Scientist: Here are the two sequences, starting with the target, a carbohydrate kinase family protein.
Target: MRAGEEVRSGQEAGTAGGIACVGNFIVDRIHTLSYWPEQGSLAHILHQDMGVGGGAANVVTDLASLGFKGRLSVAGAVGGDRDGVYVRDRHAALGIDVSGLRILDGQATAHTHVMNVPGQSRTFFYHGGSNDLLTDDLIDPTAFAASGHRIFYLGYLMLLPALDRKDASGTSGAARLLEAAREAGLTTCVDFVSSEDPAFADQVAVALPHCDYVIVNETEAGRATGVVVRDKSGTLLSAVEEAGRRLLDGGVAKGVVIHAPELSIWLSPDKVPVVTPAIAVDPAHWRYGYPVWISADGVNLAGARASYQGLVMALDTGSAIRGPVRADLYMGRGEAAGEEAGAVRHPLRMWRLVPRP
Starting binder, an 80-residue minibinder: DDDDDLDDAEKALFAILFARLLRKMKDDGGDDDDEITEEMKKAAEPFWKALDEEPATFEQMYRLLFELMMDAARRRRRRR

Here is the predicted structure of the unmutated complex.
């Protein structure tokens, strides 16, 4: 980078702080087949596609492509092969600082062969390669803090074996790395992928005390906490809330965000849970906290009978609703609101679209 | 009290949540294409504008995430 070139930067006033995305980088090769062959027979690849995946790669490349204006950096391990060059070059072309990508000579870059038969489930053949060798000593969180980053995003835990493994002292490379990032002044944010490994919950638990935020799907939250979060009816909201609370109790300092197909929930230690339901949510599964109201300006209510009830339950986004108070909605609730226990105890955090005096 | 003003780290967190939500919506639609579409970039414009405001607030940013979720839900119904 020379005069007239620039790396993405969070130097502009009023912008979000920089984000360092750390973890796995995987080259995906998608092979489209006409059919799945029997063992020992031949099928033709009709079409091939190639891209980069992985927890760190997905977030950082999506942010860059969506127009995030803050600084974006990566850290992780690639091989000394053509795939490693591909990963680096694609990220650099998006204006992402790639100086944290370590090249492990003699190793293959992590890659997946995806066998796609149209109309059928995909089959994945994964080689961990350089990602399996990513240790905490290959990553320097202080370098990110010194260069204007505010978030240290680690993803995916549980697909980074050298970081995940508990050592003899009862800690892990991931725990040390997250601790070092927080000591450097970074806010730590962790994503993980579930596994059938019996050690999964135990390895997650070692990292949780060093996380400011955890962002996961409902299955990962359930697996990490021992909570059954789905049944035949779909996602169980109260179970997802319990899983999130167990993650907070495990040491997550600022927030847990759980994304499920039917809903998303944000839990924090000192605020009421915030839920954003999808249209297919059973109203009975939304009774987990306070009665809250949302200003329904019509944009997202069309054709959503079940989400009408969910929207009412998910109105308050952690603090008082900003902007104008809806007198008509309050009159329905305001006629009874003189006695509303939750509203009275938290007058400015209501919820209630608190009437303007 | 009612002041939810986001600092630069919290703004960055919301950016991450937004990106992950858009990725999930794409995956739930059955589209394996890795690329961010022009429709997704256009959907992102109000979010980036709101994030750059002084101040950007928790309620404002979470409302925008919520609206994106509802829009995705409408698209899933139309595909069914």
């Amino acid at each position: 980078m020379r005069a007239g070139e620039e790396v993405r930067s969070g130097q502009e006033a009023g912008t979000a702080g920089g984000i360092a995305c750390v973890g796995n980088f995987i080259v995906d090769r998608i092979h489209t087949l006409s059919y799945w062959p029997e063992q020992g027979s031949l099928a033709h690849i009709l079409h091939q596609d190639m891209g980069v995946g992985g927890g760190a790669a997905n977030v950082v490349t999506d942010l860059a492509s969506l127009g995030f204006k803050g600084r974006l950096s990566v850290a992780g391990a690639v091989g000394g092969d053509r795939d490693g060059v591909y990963v680096r070059d694609r990220h650099a072309a998006l204006g992402i600082d790639v100086s944290g990508l370590r090249i492990l000579d003699g190793q293959a870059t992590a890659h997946t062969h995806v066998m796609n038969v149209p109309g059928q489930s995909r089959t994945f053949f994964y080689h961990g390669g350089s990602n399996d060798l990513l240790t905490d000593d290959l990553i320097d969180p202080t370098a990110f803090a010194a260069s204007g980053h505010r978030i240290f995003y680690l993803g995916y835990l549980m697909l980074l074996p050298a970081l995940d493994r508990k050592d003899a002292s009862g800690t892990s490379g991931a725990a040390r790395l997250l601790e070092a990032a927080r000591e450097a002044g970074l806010t730590t944010c962790v994503d993980f992928v579930s596994s059938e490994d019996p050690a999964f919950a135990d390895q997650v638990a070692v990292a949780l005390p060093h996380c400011d935020y955890v962002i996961v799907n409902e299955t990962e939250a359930g697996r990490a906490t021992g909570v059954v979060v789905r049944d035949k009816s779909g996602t169980l909201l109260s179970a997802v809330e319990e899983a999130g609370r167990r993650l907070l109790d495990g040491g997550v300092a600022k927030g847990v965000v759980i994304h499920a197909p039917e809903l998303s929930i944000w839990l924090s230690p000192d605020k009421v849970p915030v839920v954003t339901p999808a249209i297919a949510v059973d109203p009975a599964h939304w009774r987990y906290g306070y009665p809250v109201w949302i200003s329904a300006d019509g944009v997202n209510l069309a054709g959503a009978r079940a989400s009408y009830q969910g929207l009412v339950m998910a109105l308050d986004t952690g603090s008082a609703i900003r902007g104008p108070v809806r007198a008509d909605l309050y009159m329905g609730r305001g006629e009874a609101a003189g006695e509303e226990a939750g509203a009275v105890r938290h007058p400015l955090r209501m919820w209630r679209l608190v009437p303007r005096p | 009290d009612d002041d939810d003003d986001l600092d630069d780290a919290e703004k960055a967190l919301f950016a991450i949540l937004f990106a992950r939500l858009l990725r999930k919506m794409k995956d739930d639609g059955g589209d394996d294409d890795d690329e961010i579409t022009e429709e997704m970039k256009k959907a992102a414009e109000p979010f980036w504008k709101a994030l750059d405001e002084e101040p950007a607030t928790f309620e404002q940013m979470y409302r925008l995430l919520f609206e994106l979720m509802m829009d995705a839900a409408r698209r899933r119904r139309r595909r069914r």
Where does the binder sit?

Colleague: Mostly on a greasy patch with charged edges. Binder helix 1 lies across it: A12 and I16 pack on the target's I19 and I151, L13 on Y213 and W266, and L17 on I215, V257 and W266. At one end, binder D8 and K11 meet the target's loop at G14 to G17; further along, binder R20 forms a salt bridge with the target's D191. Binder W48 covers L66 to F68 of the target, and helix 3 runs along W266, V274, T276 and I279. Structures and outcomes alike come from a computational model, so treat them as likely but untested.

Scientist: The first design has two mutations, E to L at position 54 and M to N at position 70. E54, in a loop, brushes the target's A13 and G14. M70, on helix 3, makes marginal contact with P277, I279 and L311. Briefly: both mutations, and binding?

Colleague: No real effect, by the prediction, so the starting binder stays the working design. L54 has no steady contact, while N70 now packs on the target's I279. Neither original side chain was doing much, so there was probably little to lose.

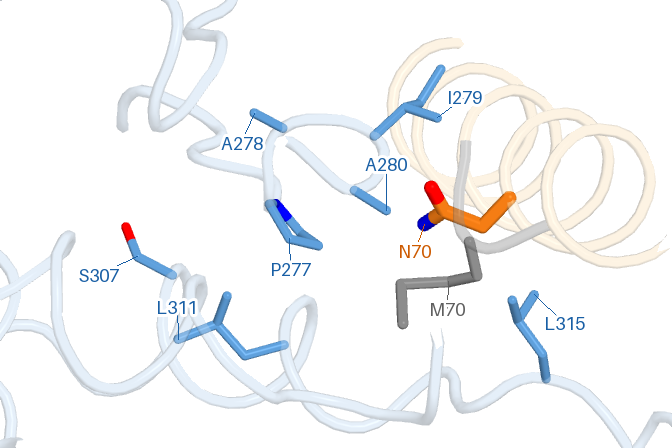
M to N at position 70 of the binder, with the old side chain in gray, the new one in orange and target residues including P277, I279 and L311 in blue. In every panel, a dashed line is a polar contact in that particular model; the text counts only contacts that most of the models share.

Scientist: Next, Y to F at position 62 with M to Q at position 70, both on helix 3. Y62 packs on the target's V274 and T276, and M70 is still the marginal residue we just discussed. After these, how well does this binder bind?

Colleague: Probably better than before, and plainly so. Both mutations are carried forward. F62 packs on the target's W266 and V274, and the side chain of Q70 hydrogen-bonds to the backbone of I279 and V281. A polar amide in place of M70's nonpolar chain can make those bonds, which may be part of the gain, but the pair can't be separated. The pose also shifts, and binder R20 loses a hydrogen bond to the target's Y153.

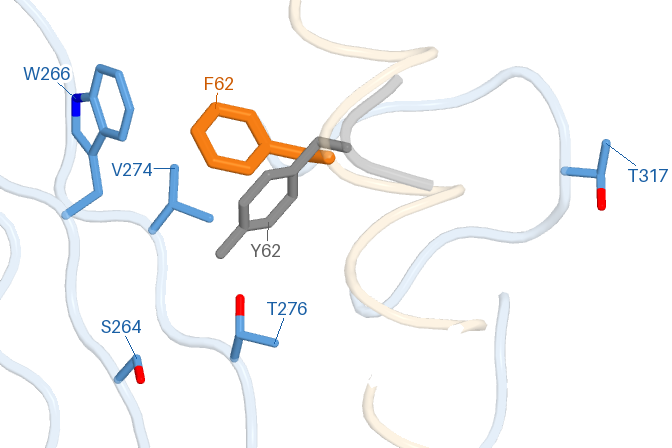
Y to F at position 62 of the binder, beside target residues including W266, V274 and T276.

Scientist: On that working design, D to E at position 1 and F to L at position 58. D1 touches nothing steadily; F58, on helix 3, packs on the target's W266 and K271. Does this pair damage binding to the target?

Colleague: It does; predicted binding suffers badly, and the working design is unchanged. E1 is as idle as D1 was. L58 keeps W266 but loses K271, and elsewhere binder L21 and M25 drop their contacts with the target's S264 and A278. The smaller, non-aromatic side chain may cover less of the surface, though that seems a modest cause for so large a drop.

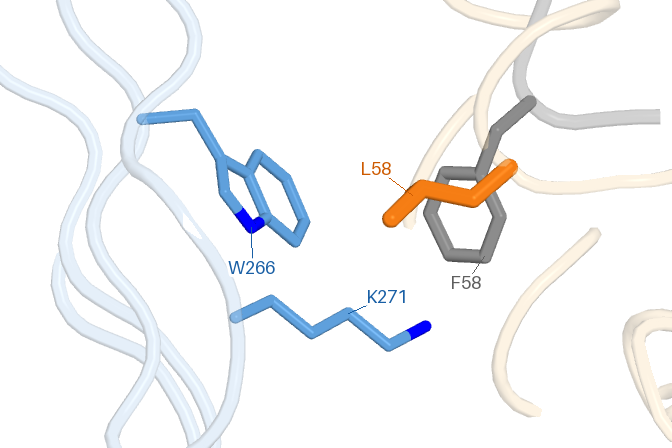
F to L at position 58 of the binder, beside the target's W266 and K271.

Scientist: Same position, different chemistry: F to K at position 58, with E to K at position 10. F58 still packs on W266 and K271, and E10, on helix 1, only grazes the target's Y213. What is the expected binding outcome?

Colleague: Probably much diminished binding, so this design is dropped. K58 packs on the target's W266 and gains a hydrogen bond to S268, while K10 grazes Y213 just as E10 did. One possible reason is charge: a lysine at 58 puts a second positive group near the target's K271. E to K at position 10 came along too, so the blame isn't settled.

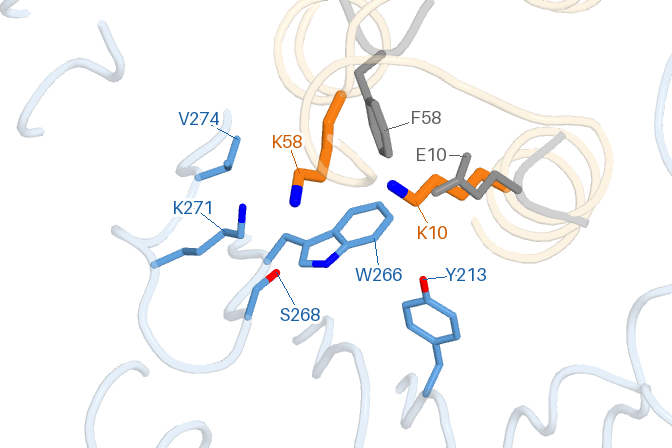
F to K at position 58 and E to K at position 10 of the binder, near target residues including Y213, W266, S268 and K271.

Scientist: Then remove the side chain altogether: F to G at position 58, plus E to L at position 59. F58 has the contacts we know, and E59 has none that are steady. Quick sanity check: gain, loss, or wash?

Colleague: A wash, as predicted, and the working design stands. G58 touches nothing steadily and L59 just grazes the target's L315. Binder K11 picks up a hydrogen bond to the target's T15, and R20 regains one to Y153. These may compensate, but the contacts don't really explain why glycine is tolerated here when leucine, in its own pair, is not.

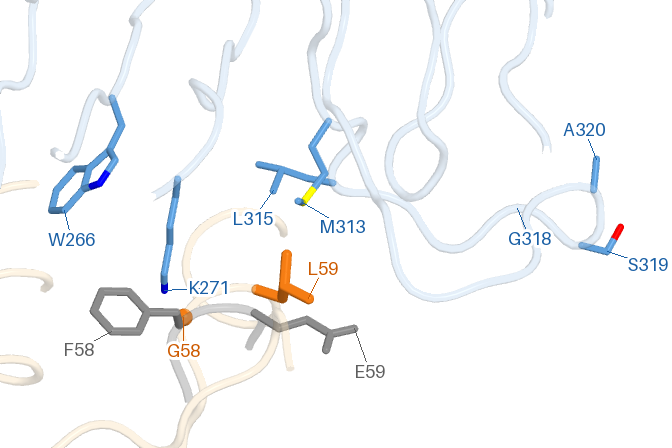
F to G at position 58 and E to L at position 59 of the binder, near target residues including W266, K271 and L315.

Scientist: Further along helix 3, A to V at position 73 and R to Y at position 76. A73 packs on the target's I279 and A280, and the side chain of R76 hydrogen-bonds to the backbone of A278. Briefly: these two, and binding?

Colleague: The model says they impair it, clearly though not drastically. The working design doesn't change. V73 keeps I279 but not A280, and Y76 has no steady contact. Losing the R76 hydrogen bond is a likely contributor. Binder L21 and M25 also let go of S264 and A278, so the damage isn't confined to the mutated positions.

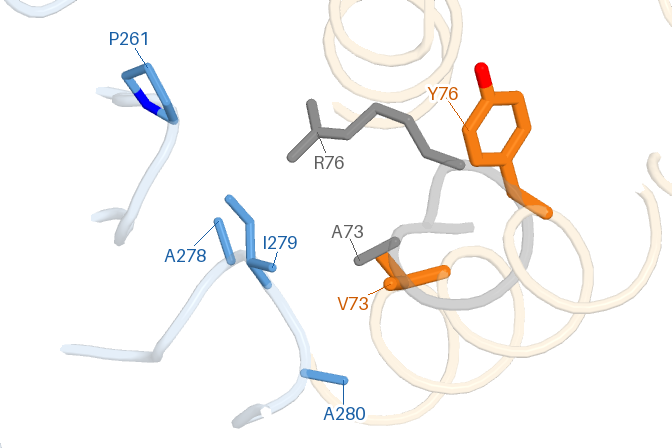
A to V at position 73 and R to Y at position 76 of the binder, near the target's A278, I279 and A280.

Scientist: Back to helix 1, with K to N at position 11 and A to D at position 15. K11's side chain hydrogen-bonds to the backbone of the target's G14 and packs on A16; A15 packs on F68. After both, how well does this binder bind?

Colleague: Probably far less well than before, so neither mutation is kept. The model can't settle on a reliable placement for this binder, so there are no new contacts to read. A plausible reason is that D15 sets a negative charge against the target's nonpolar F68, but the loss of K11 could matter as much.

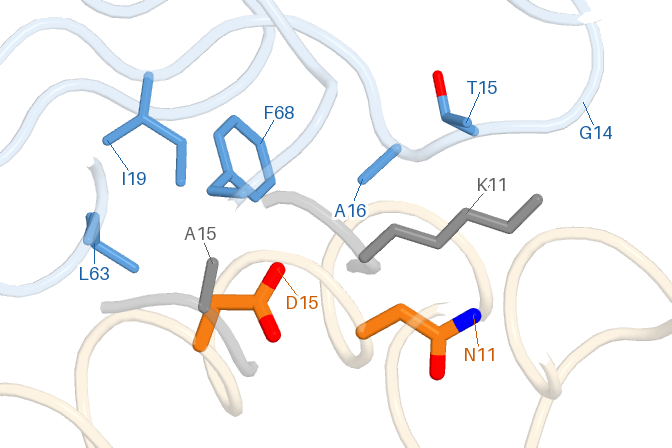
A to D at position 15 and K to N at position 11 of the binder, near target residues including G14, A16 and F68.

Scientist: Now F to K at position 66 and R to W at position 74, both on helix 3. F66 packs on the target's P277, and R74 only skims A280. Does this pair damage binding?

Colleague: It doesn't; predicted binding is stable. With no gain, the working design stays. K66 packs on the target's T276 instead, and W74 finds no steady contact. Lysine's long carbon chain can still lie against a surface, which may be why losing the aromatic ring costs so little here.

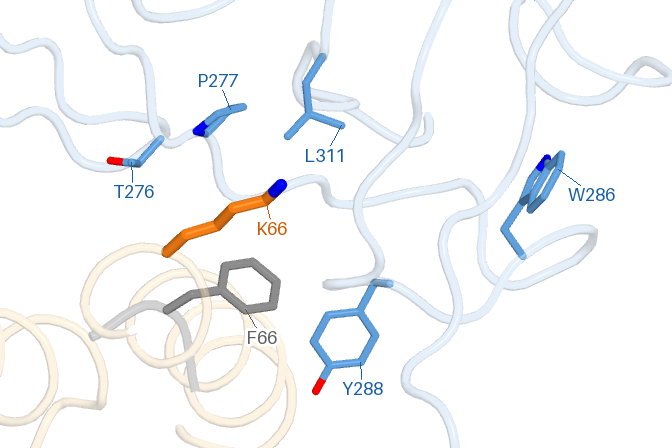
F to K at position 66 of the binder, near target residues including T276, P277 and W286.

Scientist: K to E at position 11 and L to Y at position 21, both on helix 1. K11 has its hydrogen bond to the backbone of G14 and its contact with A16, while L21 packs on the target's H259 and S264. What is the expected binding outcome?

Colleague: Probably much diminished binding; the working design holds. E11 still packs on the target's A16 but loses the hydrogen bond to G14, and Y21 keeps H259 but not S264. Nearby, binder D8 loses its backbone-to-backbone hydrogen bond with the target's G17. Poorer anchoring at that loop is a reasonable suspicion, but the two mutations can't be told apart.

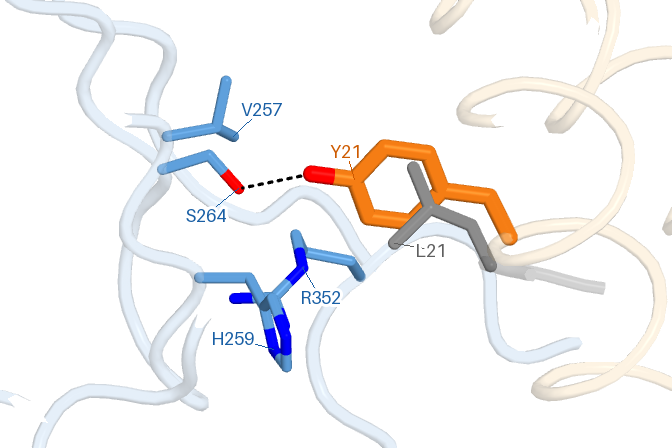
L to Y at position 21 of the binder, near target residues including H259 and S264.

Scientist: L to F at position 13 and G to Y at position 29, again on helix 1. L13 packs on the target's Y213 and W266; G29 has no steady contact. Gain, loss, or wash?

Colleague: A gain, the model predicts, and a plain one. Both mutations join the working design. F13 keeps Y213 and W266 and adds the target's C189, while Y29 only brushes A278 and I279. A larger aromatic side chain suits a site lined with other aromatics, so F13 is the likelier contributor, though no design tests it alone. A few neighbours loosen: binder L17, for one, loses W266.

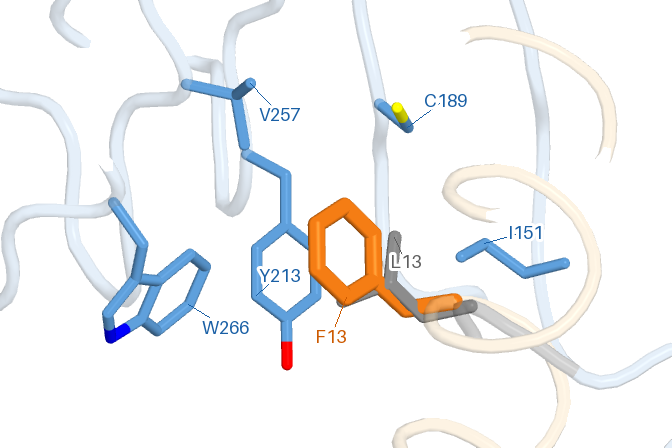
L to F at position 13 of the binder, near target residues including C189, Y213 and W266.

Scientist: With F13 and Y29 in place, A to I at position 12 and L to I at position 17. A12 packs on the target's I19 and I151, L17 on V257. Briefly: these, and binding?

Colleague: They impair it severely, on the model's reckoning, and both are discarded. Yet the contacts multiply: I12 also reaches G17, F68 and R150 of the target, and I17 adds I215 and W266. More contact isn't the same as better fit. The extra bulk at position 12 may crowd a tight spot, but L to I at position 17 could be at fault as well.

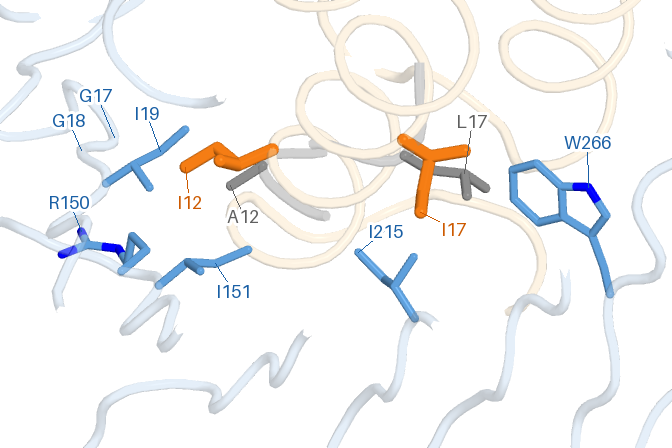
A to I at position 12 and L to I at position 17 of the binder, near target residues including I19, R150, I151 and W266.

Scientist: Keep A12, then, and pair L to I at position 17 with L to Q at position 21. L17 packs on the target's V257 and L21 on S264. After these, how well does this binder bind?

Colleague: Probably far less well than before. The working design is untouched. I17 again packs on I215, V257 and W266, and Q21 on the target's H259 and I279. Binder R20, K24 and M25 lose contacts with I215, A260 and A278. L to I at position 17 has now been in two poor pairs, which is suggestive. Exchanging nonpolar L21 for a polar amide may also cost something.

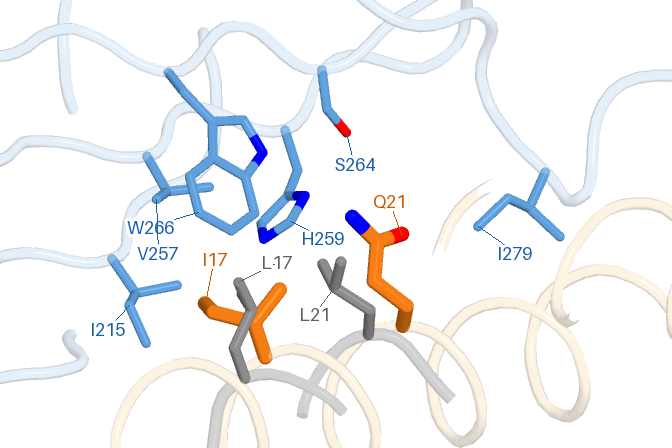
L to Q at position 21 and L to I at position 17 of the binder, near target residues including V257, H259, S264 and W266.

Scientist: Two conservative mutations: R to K at position 20 and K to R at position 41. R20 packs on the target's D191 and I215 and has a salt bridge with D191. K41, on helix 2, packs on L66. Does this damage binding?

Colleague: It doesn't; binding is predicted to hold steady, and the working design remains as it was. K20 keeps the salt bridge with the target's D191 and packs on V59 and I215. R41's side chain hydrogen-bonds to the backbone of S65. Both positions keep their positive charge, which probably explains the small effect.

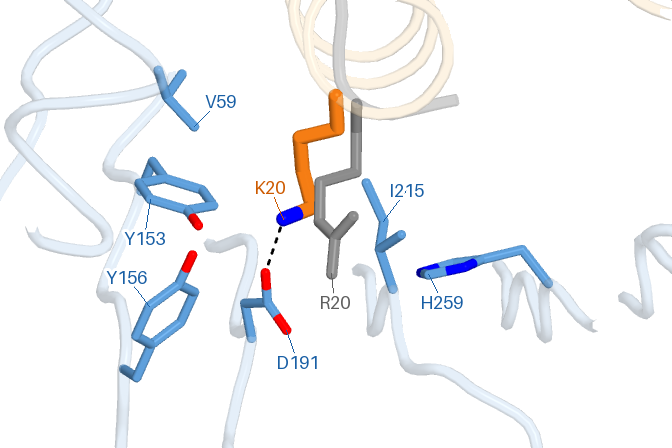
R to K at position 20 of the binder, near target residues including V59, D191 and I215.

Scientist: K to R at position 41 again, this time with A to I at position 12. A12 still packs on I19 and I151, and K41 on L66. What is the expected binding outcome?

Colleague: Probably diminished binding, a plain loss, so the working design carries on. I12 again spreads over more of the target, adding G17 and R150, while R41 bonds to the backbone of S65 as before. Binder D8 loses R150 and I16 loses V59. Since K to R at position 41 looked harmless in the previous design, suspicion falls on I12, probably because it is too bulky there.

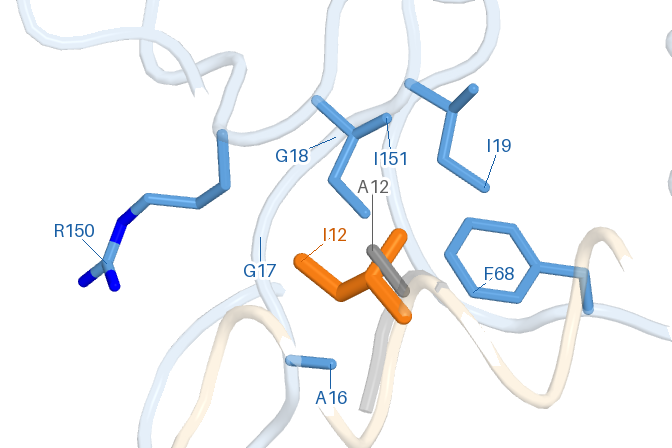
A to I at position 12 of the binder, near target residues including G17, I19, R150 and I151.

Scientist: L to Q at position 21 with A to V at position 73. L21 packs on the target's S264, and A73 on I279 and A280. Gain, loss, or wash?

Colleague: A loss, by the prediction, and a plain one; neither mutation is kept. Q21 gains a hydrogen bond to the target's H259, but V73 has no steady contact, and binder K24, M25 and F58 lose A260, A278 and K271. The new hydrogen bond evidently doesn't make up for the rest.

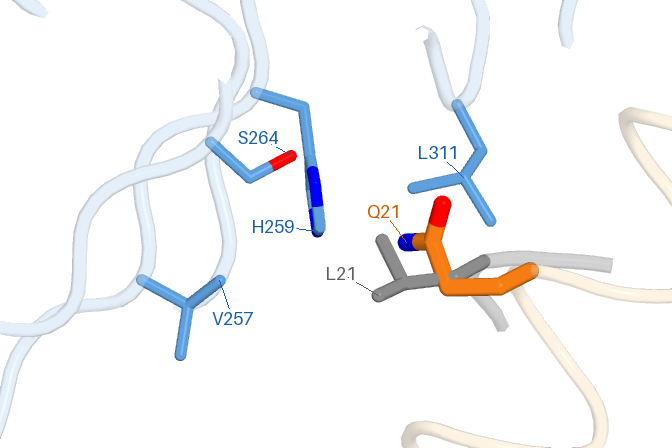
L to Q at position 21 of the binder, near target residues including V257, H259 and S264.

Scientist: So which design comes out on top?

Colleague: The one with F13, Y29, F62 and Q70. It is predicted to bind far better than the starting binder, in a confidently modelled pose.
Final binder: DDDDDLDDAEKAFFAILFARLLRKMKDDYGDDDDEITEEMKKAAEPFWKALDEEPATFEQMFRLLFELMQDAARRRRRRR

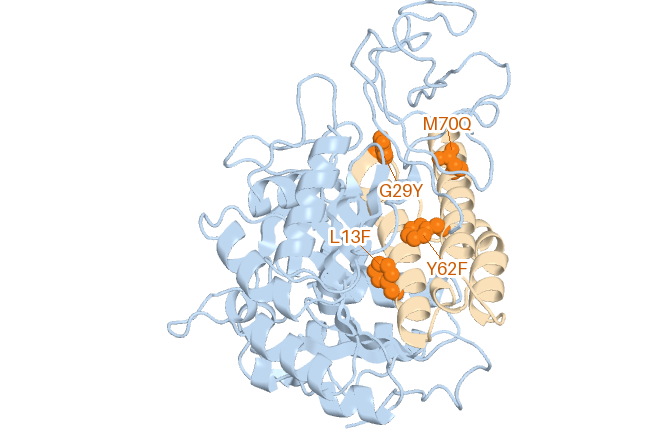
The whole final complex, with the target in pale blue, the binder in pale orange and the side chains that differ from the start as orange spheres.

Scientist: What does this target want from a binder?

Colleague: The predictions favor a mostly nonpolar helix 1. Position 13 does well with a large aromatic against the target's C189, Y213 and W266. Position 12 should stay small, since isoleucine sits in two losing pairs. Leucine looks the safer choice at 17 and 21, though every replacement there came with a partner.

Around that core, they favor a positive charge at 20 facing the target's D191, lysine at 11 by the G14 to A16 loop, and no negative charge at 15 beside F68. At 41, lysine and arginine look interchangeable.

On helix 3, phenylalanine at 62 and glutamine at 70 arrive together in a better design, with Q70 bonding to the target's backbone. Alanine at 73 and arginine at 76 are worth keeping, and 66 is forgiving. Position 58 stays unclear: leucine and lysine go with large losses, glycine with none. And don't count contacts as a score, because isoleucine at 12 makes more of them and still fares worse.